Engineer: The target is an N-acetylmuramoyl-L-alanine amidase from Geomicrobium sp. JCM 19055, possibly one domain of it: MERGGANVIMTRSNDTFIELVERARIANRANADLFISVHANAFPAASARGAETFYHPNDGPDSRRLATALQNRLVRDTGMNHRRVDPANFSVLRNTNMTASLIELGFVTNAGDASIMRQPGYPARAGEALYQGVLDFYR

The starting binder is a nanobody: QVQLVESGGGLVQAGGSLRLSCAASGSIYSILYMGWYRQAPGKQRELVAAISSDGSTYYADSVKGRFTLSRDNAKNTVYLQMNSLKPEDTAVYYCNVYQPDEYWGQGTQVTVSS

This is the structural model for those sequences.
């Protein structure tokens, strides 16, 4: 809903749920090989920072491997701090039936992360990093 | 499928202290943050304090310096130490866990008498 969906954590329960379920339905109908959801994070304490990538705890090991590959490239190629790669029960991950990952690019509420994400060319660098992460996953 | 068990509320005189605890159990994955909200009669629920997975903490201006939030990751438990309590701190305090489904405790009453 908001910038990458992450900014709706406290106020977005209904809207976020509908949007994420619909994204999962679209990917399932398309019979996609991989599903990757991209978001930006937020937290009231401005010190929270870094990129984090999630997979669903009930998925097979390929989802963790995809999340790891995406995270590694994002951190390396954008300069974003590494925060975590972990399981999480996001509805969009729960409702997809293929290998899936969700990426929080960084915290819009952290000055350092926000500065990186505002750089000219950041969307292209982040997109290329994620693409290279997918290539790494398939090697 | 996450259950939150709150404890530690009660009645206390102004200037006193209470410690609230909230233990999360059930289907625990990566908890993104835990925290406390409060709601006084006739008012909206407000965020009091929250702690993220990396230990970053937030405090509302009205409680800074008096309240301290801490977390025991091994027990999936968060504590709110409330010192120098004031009558305006009187409220029902709710534990909140975001994972990313949002879970709430039943609420515990804190009453500060003058």
């Amino acid at each position: 809903m908001e910038r990458g969906g992450a900014n709706v954590i406290m106020t977005r329960s209904n809207d976020t749920f509908i949007e994420l379920v619909e994204r999962a339905r679209i990917a399932n109908r398309a019979n996609a090989d991989l599903f990757i959801s991209v978001h930006a994070n937020a937290f009231p304490a401005a010190s929270a920072r870094g990129a984090e990538t999630f997979y669903h705890p009930n998925d097979g090991p390929d989802s963790r491997r995809l999340a790891t590959a995406l995270q590694n490239r994002l951190v390396r190629d954008t300069g974003m701090n590494h925060r975590r790669v972990d399981p999480a029960n996001f509805s969009v991950l729960r409702n997809t039936n293929m290998t899936a990952s969700l990426i929080e690019l960084g915290f819009v509420t952290n000055a350092g992360d926000a500065s990186i994400m505002r750089q000219p060319g950041y969307p292209a660098r982040a997109g290329e990093a994620l693409y290279q992460g997918v290539l790494d996953f398939y090697r | 499928q996450v259950q939150l068990v709150e404890s530690g509320g009660g009645l206390v005189q102004a200037g006193g202290s209470l410690r609230l605890s909230c233990a999360a159990s059930g289907s625990i994955y990566s908890i993104l943050y835990m925290g406390w909200y409060r709601q006084a009669p006739g008012k909206q629920r407000e965020l009091v304090a929250a702690i993220s997975s990396d230990g970053s903490t937030y405090y509302a201006d009205s409680v800074k310096g008096r309240f301290t939030l801490s977390r025991d990751n091994a027990k999936n438990t968060v504590y709110l130490q409330m010192n120098s309590l004031k009558p305006e701190d009187t409220a029902v305090y709710y534990c909140n866990v975001y994972q990313p489904d949002e879970y709430w405790g039943q609420g515990t009453q804190v009453t500060v008498s003058s």

Where does it sit?

Analyst: Structures and binding outcomes here are all computed predictions, with nothing measured experimentally. Numbering is sequential along each chain, not by an antibody scheme.

The binder's CDR2 and Tyr33 gather around the target's Phe43, with polar links to nearby Ser47, Arg83 and Arg84. CDR1 reaches the target's Phe54, Pro57, Arg84 and Pro87. In CDR3, Pro100 lies against the target's Asn89 and Phe90, and Asp101 pairs with its Arg94.

Engineer: The first step makes p.Tyr33His and p.Ser56Asp in the binder. What happens?

Analyst: Predicted binding is stronger. His33 meets the target's Phe43 as tyrosine did. Asp56 keeps serine's contacts with the target's Phe43, Ser47 and Ala48 and adds a salt bridge to Arg83. The pose shifts: binder Ser53 loses its hydrogen bond to Arg83, Asp54 pairs with the target's Arg84, and Leu47 and Tyr58 reach its Pro44 and Ala45, respectively. Acid beside arginine plausibly helps, though this step cannot separate the mutations. Both enter the current lead.

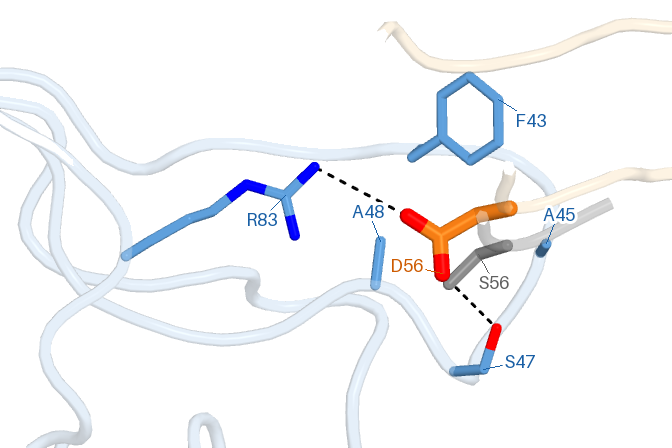
The p.Ser56Asp mutation, with the old side chain gray, the new one orange, and target Phe43, Ala45, Ser47, Ala48 and Arg83 blue. In every panel, a dashed line is a polar contact in that particular model; the text follows the consensus of the predictions, so the two can differ.

Engineer: What about p.Ser30Thr, in CDR1?

Analyst: It is expected to be a stronger binder, and Thr30 is carried forward. Serine hydrogen-bonds to the backbone of the target's Pro87 and rests against Ala88, whereas threonine only grazes those residues and Arg84. The contacts don't explain the gain.

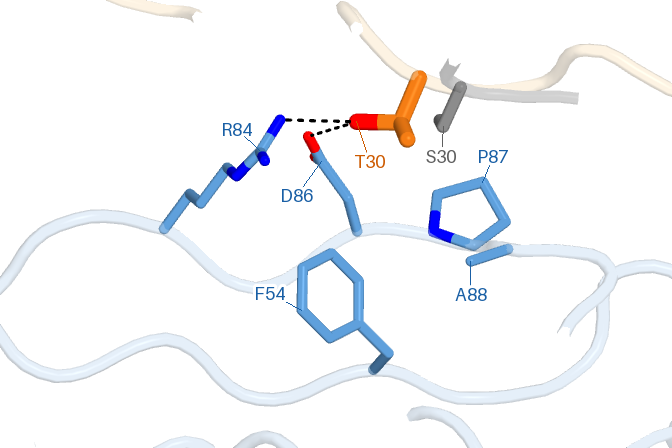
The p.Ser30Thr mutation beside target Phe54, Arg84, Asp86, Pro87 and Ala88.

Engineer: And p.Thr57Ile with p.Tyr58Asp, in CDR2?

Analyst: Predicted binding is weaker, so neither stays. Position 57 just brushes the target's Ala45 either way, and Asp58 meets its Pro44 and Ala45 as tyrosine does. A charge may sit poorly on that nonpolar patch, but either mutation could be responsible.

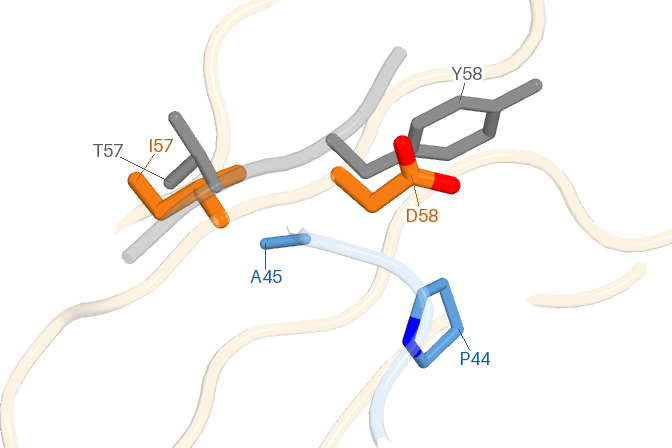
The p.Tyr58Asp and p.Thr57Ile mutations near target Pro44 and Ala45.

Engineer: How does p.Ser52Pro fare?

Analyst: It is expected to be a weaker binder and is dropped. Proline still touches the target's Phe43. However, binder Asp54 trades close packing with the target's Arg83 for a backbone hydrogen bond, and binder Asp56 loses the target's Ala48. Proline's rigid ring may reshape the loop carrying both aspartates.

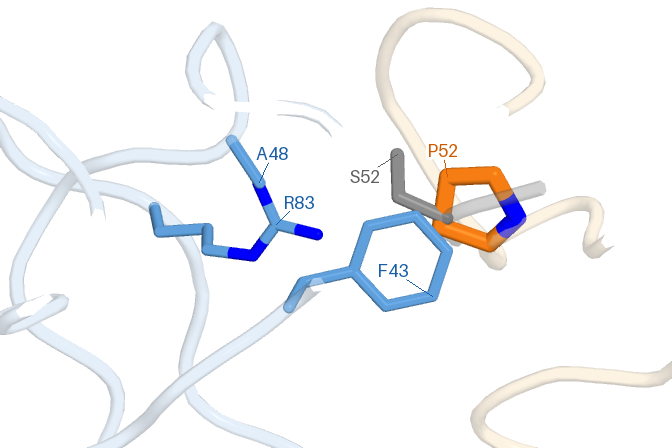
The p.Ser52Pro mutation with target Phe43, Ala48 and Arg83.

Engineer: What does p.Ile51Trp do?

Analyst: Predicted binding is much weaker, so Ile51 remains. Both side chains make only glancing contact with the target's Phe43, which leaves the loss unexplained. This position usually faces into a nanobody's core, where tryptophan may be too bulky.

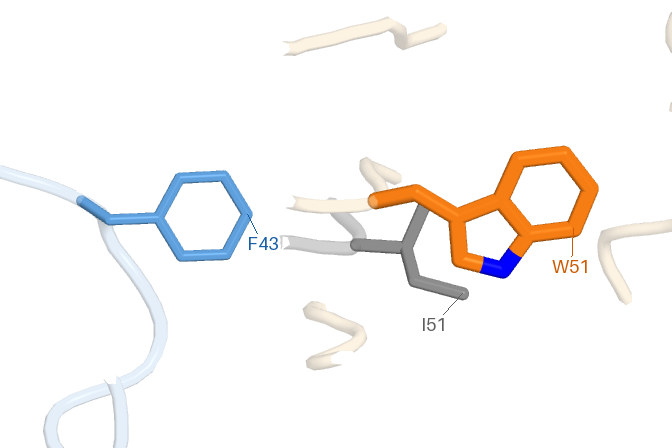
The p.Ile51Trp mutation near target Phe43.

Engineer: Suppose CDR1 takes p.Ser27His and p.Ile31Lys.

Analyst: Predicted binding is about the same. Neither original residue has a steady target contact. His27 now leans on the target's Asn89, Lys31 forms a backbone hydrogen bond to its Arg84, and binder Tyr29 reaches its Ala88. The extra contacts bring no net benefit, and the current lead stands.

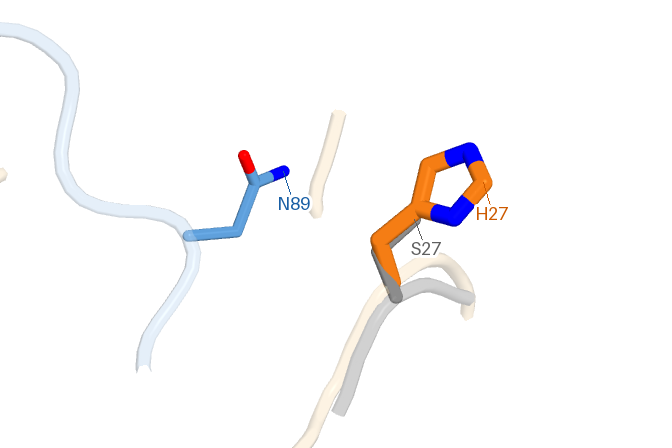
The p.Ser27His mutation beside target Asn89.

Engineer: What if p.Asp56Ser restores the original serine?

Analyst: That is expected to be a weaker binder. Both residues hydrogen-bond to the target's Ser47 and lie against Ala48, so the steady contacts don't distinguish them. Serine does remove a negative charge near the target's Arg83, a plausible cause. This isolates a contribution from Asp56, which stays.

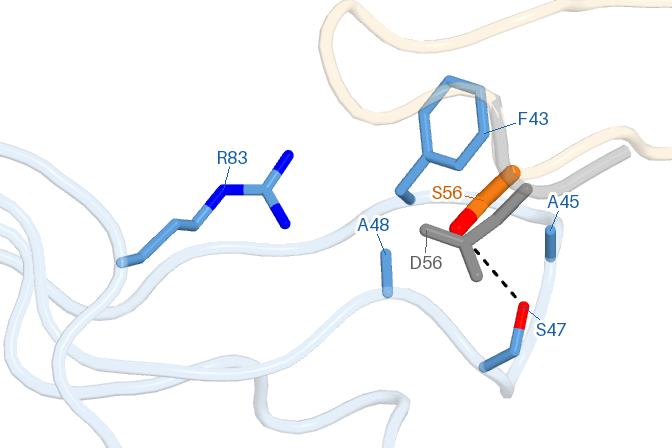
The p.Asp56Ser mutation among target Phe43, Ala45, Ser47, Ala48 and Arg83.

Engineer: How about p.Ile31Asn?

Analyst: Predicted binding is far weaker, and Ile31 is kept. Where isoleucine has no steady contact, asparagine forms hydrogen bonds involving its own backbone and the target's Arg84, and with the backbone of the target's Pro87. Binder His33 gains the target's Asn41 and Phe107, while binder Tyr58 loses Ala45. These contacts don't explain so large a loss. Isoleucine and lysine both offer more hydrocarbon, which might support the loop.

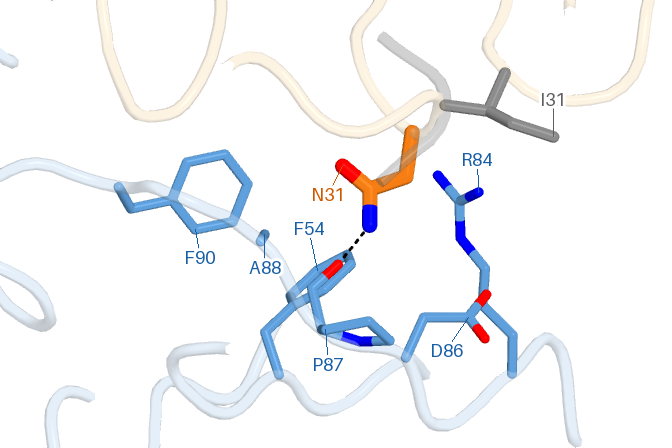
The p.Ile31Asn mutation with target Phe54, Arg84, Asp86, Pro87, Ala88 and Phe90, the old binder laid onto the new pose.

Engineer: What comes of p.Met34Val plus p.Pro100Val?

Analyst: The pair is expected to make a weaker binder and is set aside. Position 34 has no steady target contact either way. Val100 keeps proline's contact with the target's Phe90 and adds His39 and Leu102. Binder Ser27 and His33 gain contacts too, but Tyr29 loses the target's Asn89 and Tyr58 its Ala45. The rearrangement may be costly, or Val34 may support the fold less well.

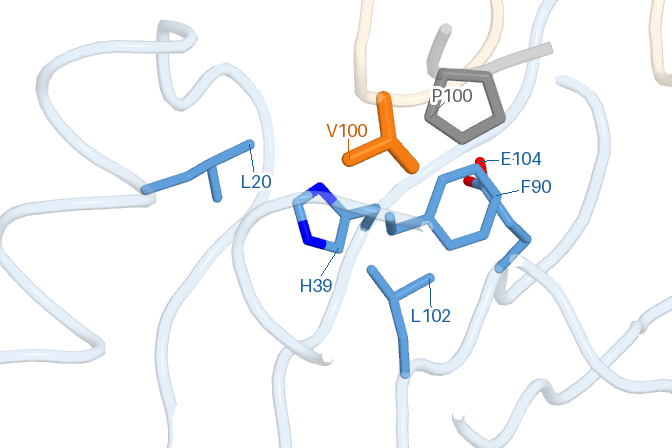
The p.Pro100Val mutation with target Leu20, His39, Phe90, Leu102 and Glu104.

Engineer: And p.Tyr58Val alone?

Analyst: Predicted binding is essentially unchanged, so the current lead keeps Tyr58. Valine covers the target's Pro44 and Ala45 as tyrosine does, suggesting that this patch needs no aromatic ring.

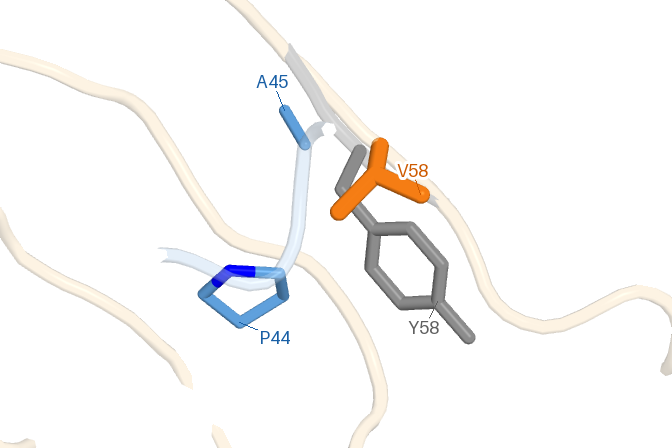
The p.Tyr58Val mutation against target Pro44 and Ala45.

Engineer: This step combines p.Asp56Ser with p.Asp101Gly. What is the result?

Analyst: It is expected to be a much weaker binder, and both are discarded. The pose moves. Position 56 loses the target's Ser47 and Ala48 and merely skims Phe43. Asp101 lightly touches the target's Asn89, Ser91 and Arg94, whereas Gly101 drifts toward its Phe17 and Leu20. Since p.Asp56Ser alone costs less, losing Asp101 probably adds to the damage.

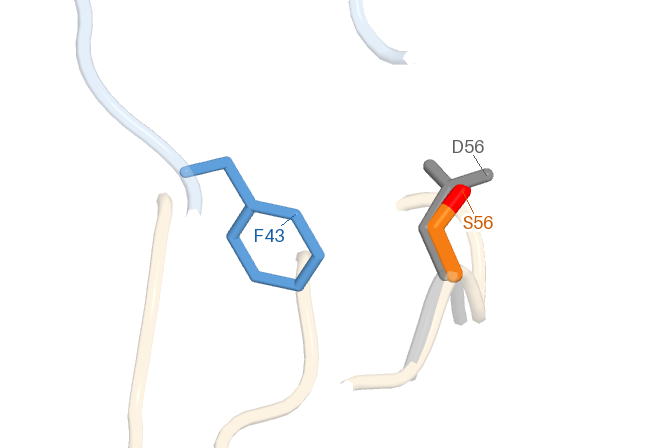
The p.Asp56Ser mutation near target Phe43, the old binder laid onto the new pose.

Engineer: What about p.Ile51Met?

Analyst: Predicted binding holds about level, and the current lead is retained. Methionine, like isoleucine, hardly reaches the target's Phe43. A flexible hydrophobic side chain of similar size presumably fits where tryptophan does not.

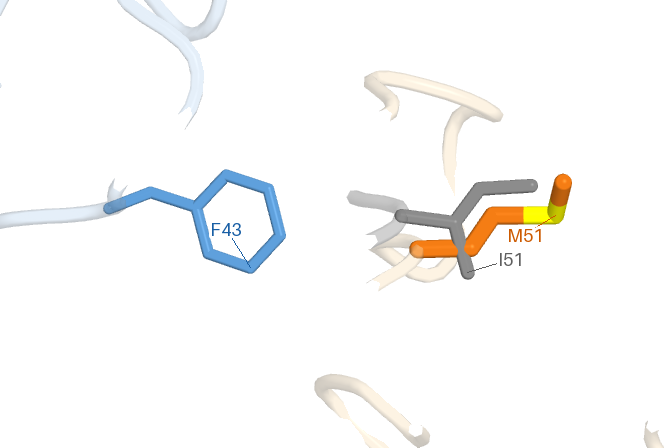
The p.Ile51Met mutation near target Phe43.

Engineer: And p.Ile51Pro?

Analyst: Predicted binding is far weaker, so isoleucine stays. In place of its faint contact with the target's Phe43, there is no reliable pose to interpret. Proline lacks a backbone hydrogen-bond donor and could disrupt the strand entering CDR2.

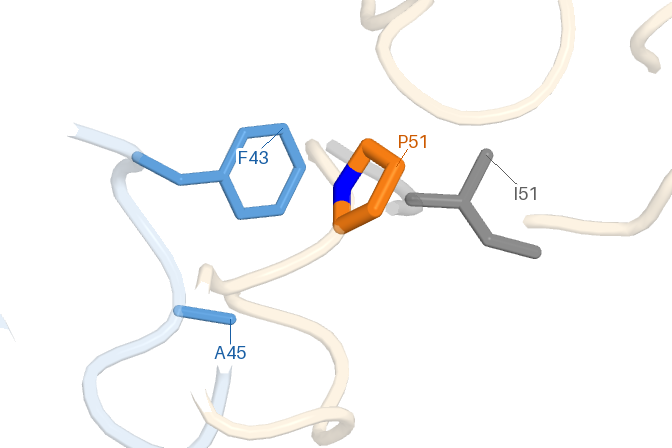
The p.Ile51Pro mutation with target Phe43 and Ala45, the variant laid onto the earlier design's pose.

Engineer: How do p.Ala50Pro and p.Pro100Gly fare together?

Analyst: They are expected to give a stronger binder, and both join the current lead. Pro50 keeps alanine's contact with the target's Phe43 and adds Pro44. Gly100 gives up proline's close fit against the target's Phe90, but binder Gln99 and Asp101 gain backbone-to-backbone hydrogen bonds with its Asn89. Binder Leu32 also reaches the target's Arg84, while Asp54 loses some contact with Arg83. Proline may fill a nonpolar gap while glycine lets CDR3 align, though neither can be credited alone.

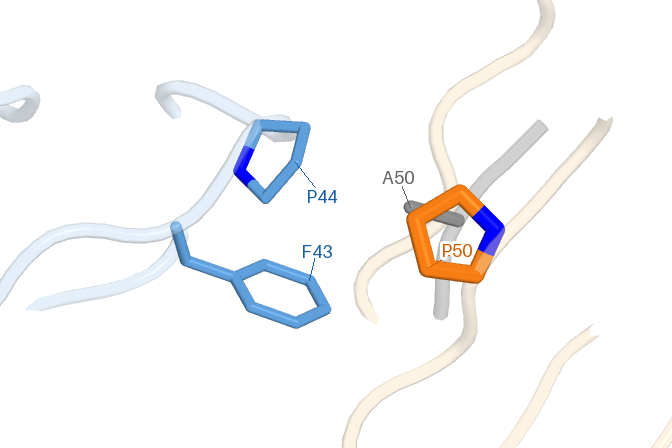
The p.Ala50Pro mutation beside target Phe43 and Pro44.

Engineer: What does p.Ser53Asp change?

Analyst: Predicted binding is much the same, and Ser53 remains. Its hydrogen bond to the target's Arg84 becomes a salt bridge. With binder Asp54 and Asp56 already nearby, repulsion or the cost of shedding water may offset the attraction.

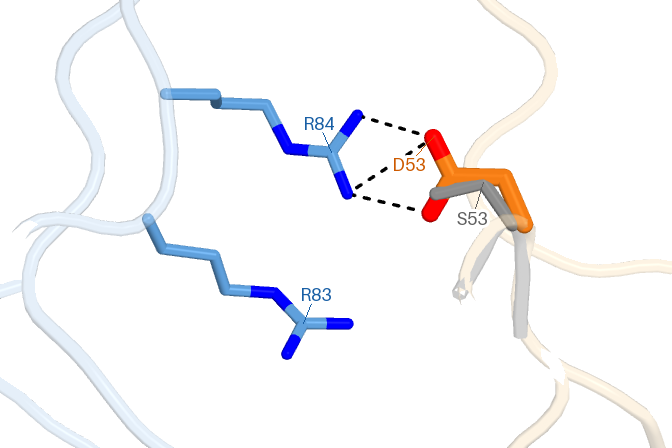
The p.Ser53Asp mutation facing target Arg83 and Arg84.

Engineer: And p.Leu32Ala with p.Asp101Gly?

Analyst: That is expected to be a far weaker binder, so neither is adopted. In the current lead, Leu32 nestles among the target's Phe54, Arg84 and Phe90, and Asp101 holds its Asn89 through hydrogen bonds and close contact. The variant has no dependable pose. Trimming both side chains probably removes important anchoring, but their shares are unknown.

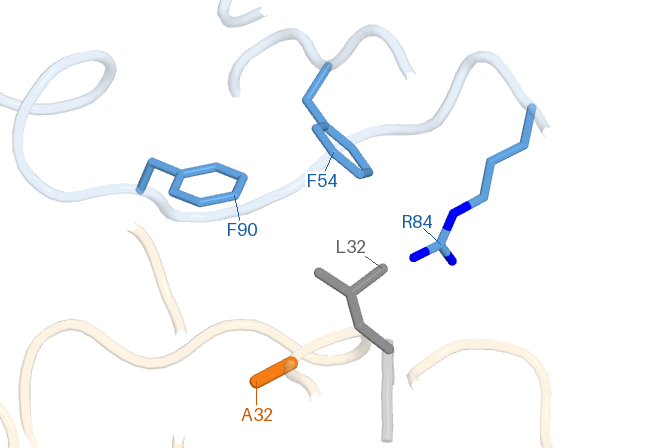
The p.Leu32Ala mutation with target Phe54, Arg84 and Phe90.

Engineer: Which design comes out best overall?

Analyst: The one carrying p.Ser30Thr, p.Tyr33His, p.Ala50Pro, p.Ser56Asp and p.Pro100Gly. Its predicted binding is much stronger than the starting nanobody's, and its interface is modelled with confidence: QVQLVESGGGLVQAGGSLRLSCAASGSIYTILHMGWYRQAPGKQRELVAPISSDGDTYYADSVKGRFTLSRDNAKNTVYLQMNSLKPEDTAVYYCNVYQGDEYWGQGTQVTVSS

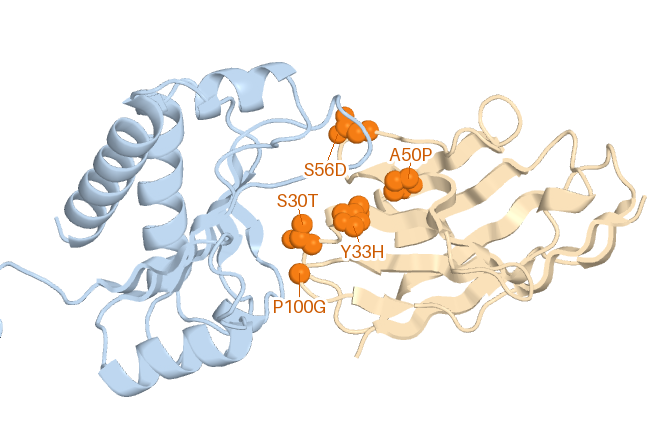
The whole final complex, with the target pale blue, the binder pale orange and side chains that differ from the start as orange spheres.

Engineer: So what does this target want from a binder?

Analyst: The predictions favor close cover of the target's Phe43, Pro44 and Ala45, supplied by binder His33, Leu47, Pro50, Ser52 and Tyr58, with valine also tolerated at 58. Around the target's Ser47, Arg83 and Arg84, they favor polar and acidic partners: aspartate at binder 54 and 56, and serine or aspartate at 53.

In the best design, hydrophobic binder Leu32 meets the target's Phe54 and Phe90, Tyr29 lies against its Pro57, Pro87 and Asn89, and Thr30 hydrogen-bonds to the Pro87 backbone. Binder Gln99 and Asp101, flanking a flexible Gly100, pair with the backbone of the target's Asn89.

In the binder, the predictions argue against tryptophan or proline at 51, proline at 52, asparagine at 31 and serine at 56. Aspartate at 58, valine at 100, alanine at 32 and glycine at 101 are suspect, though each appears only alongside another mutation. Added contacts alone are no guarantee of stronger predicted binding.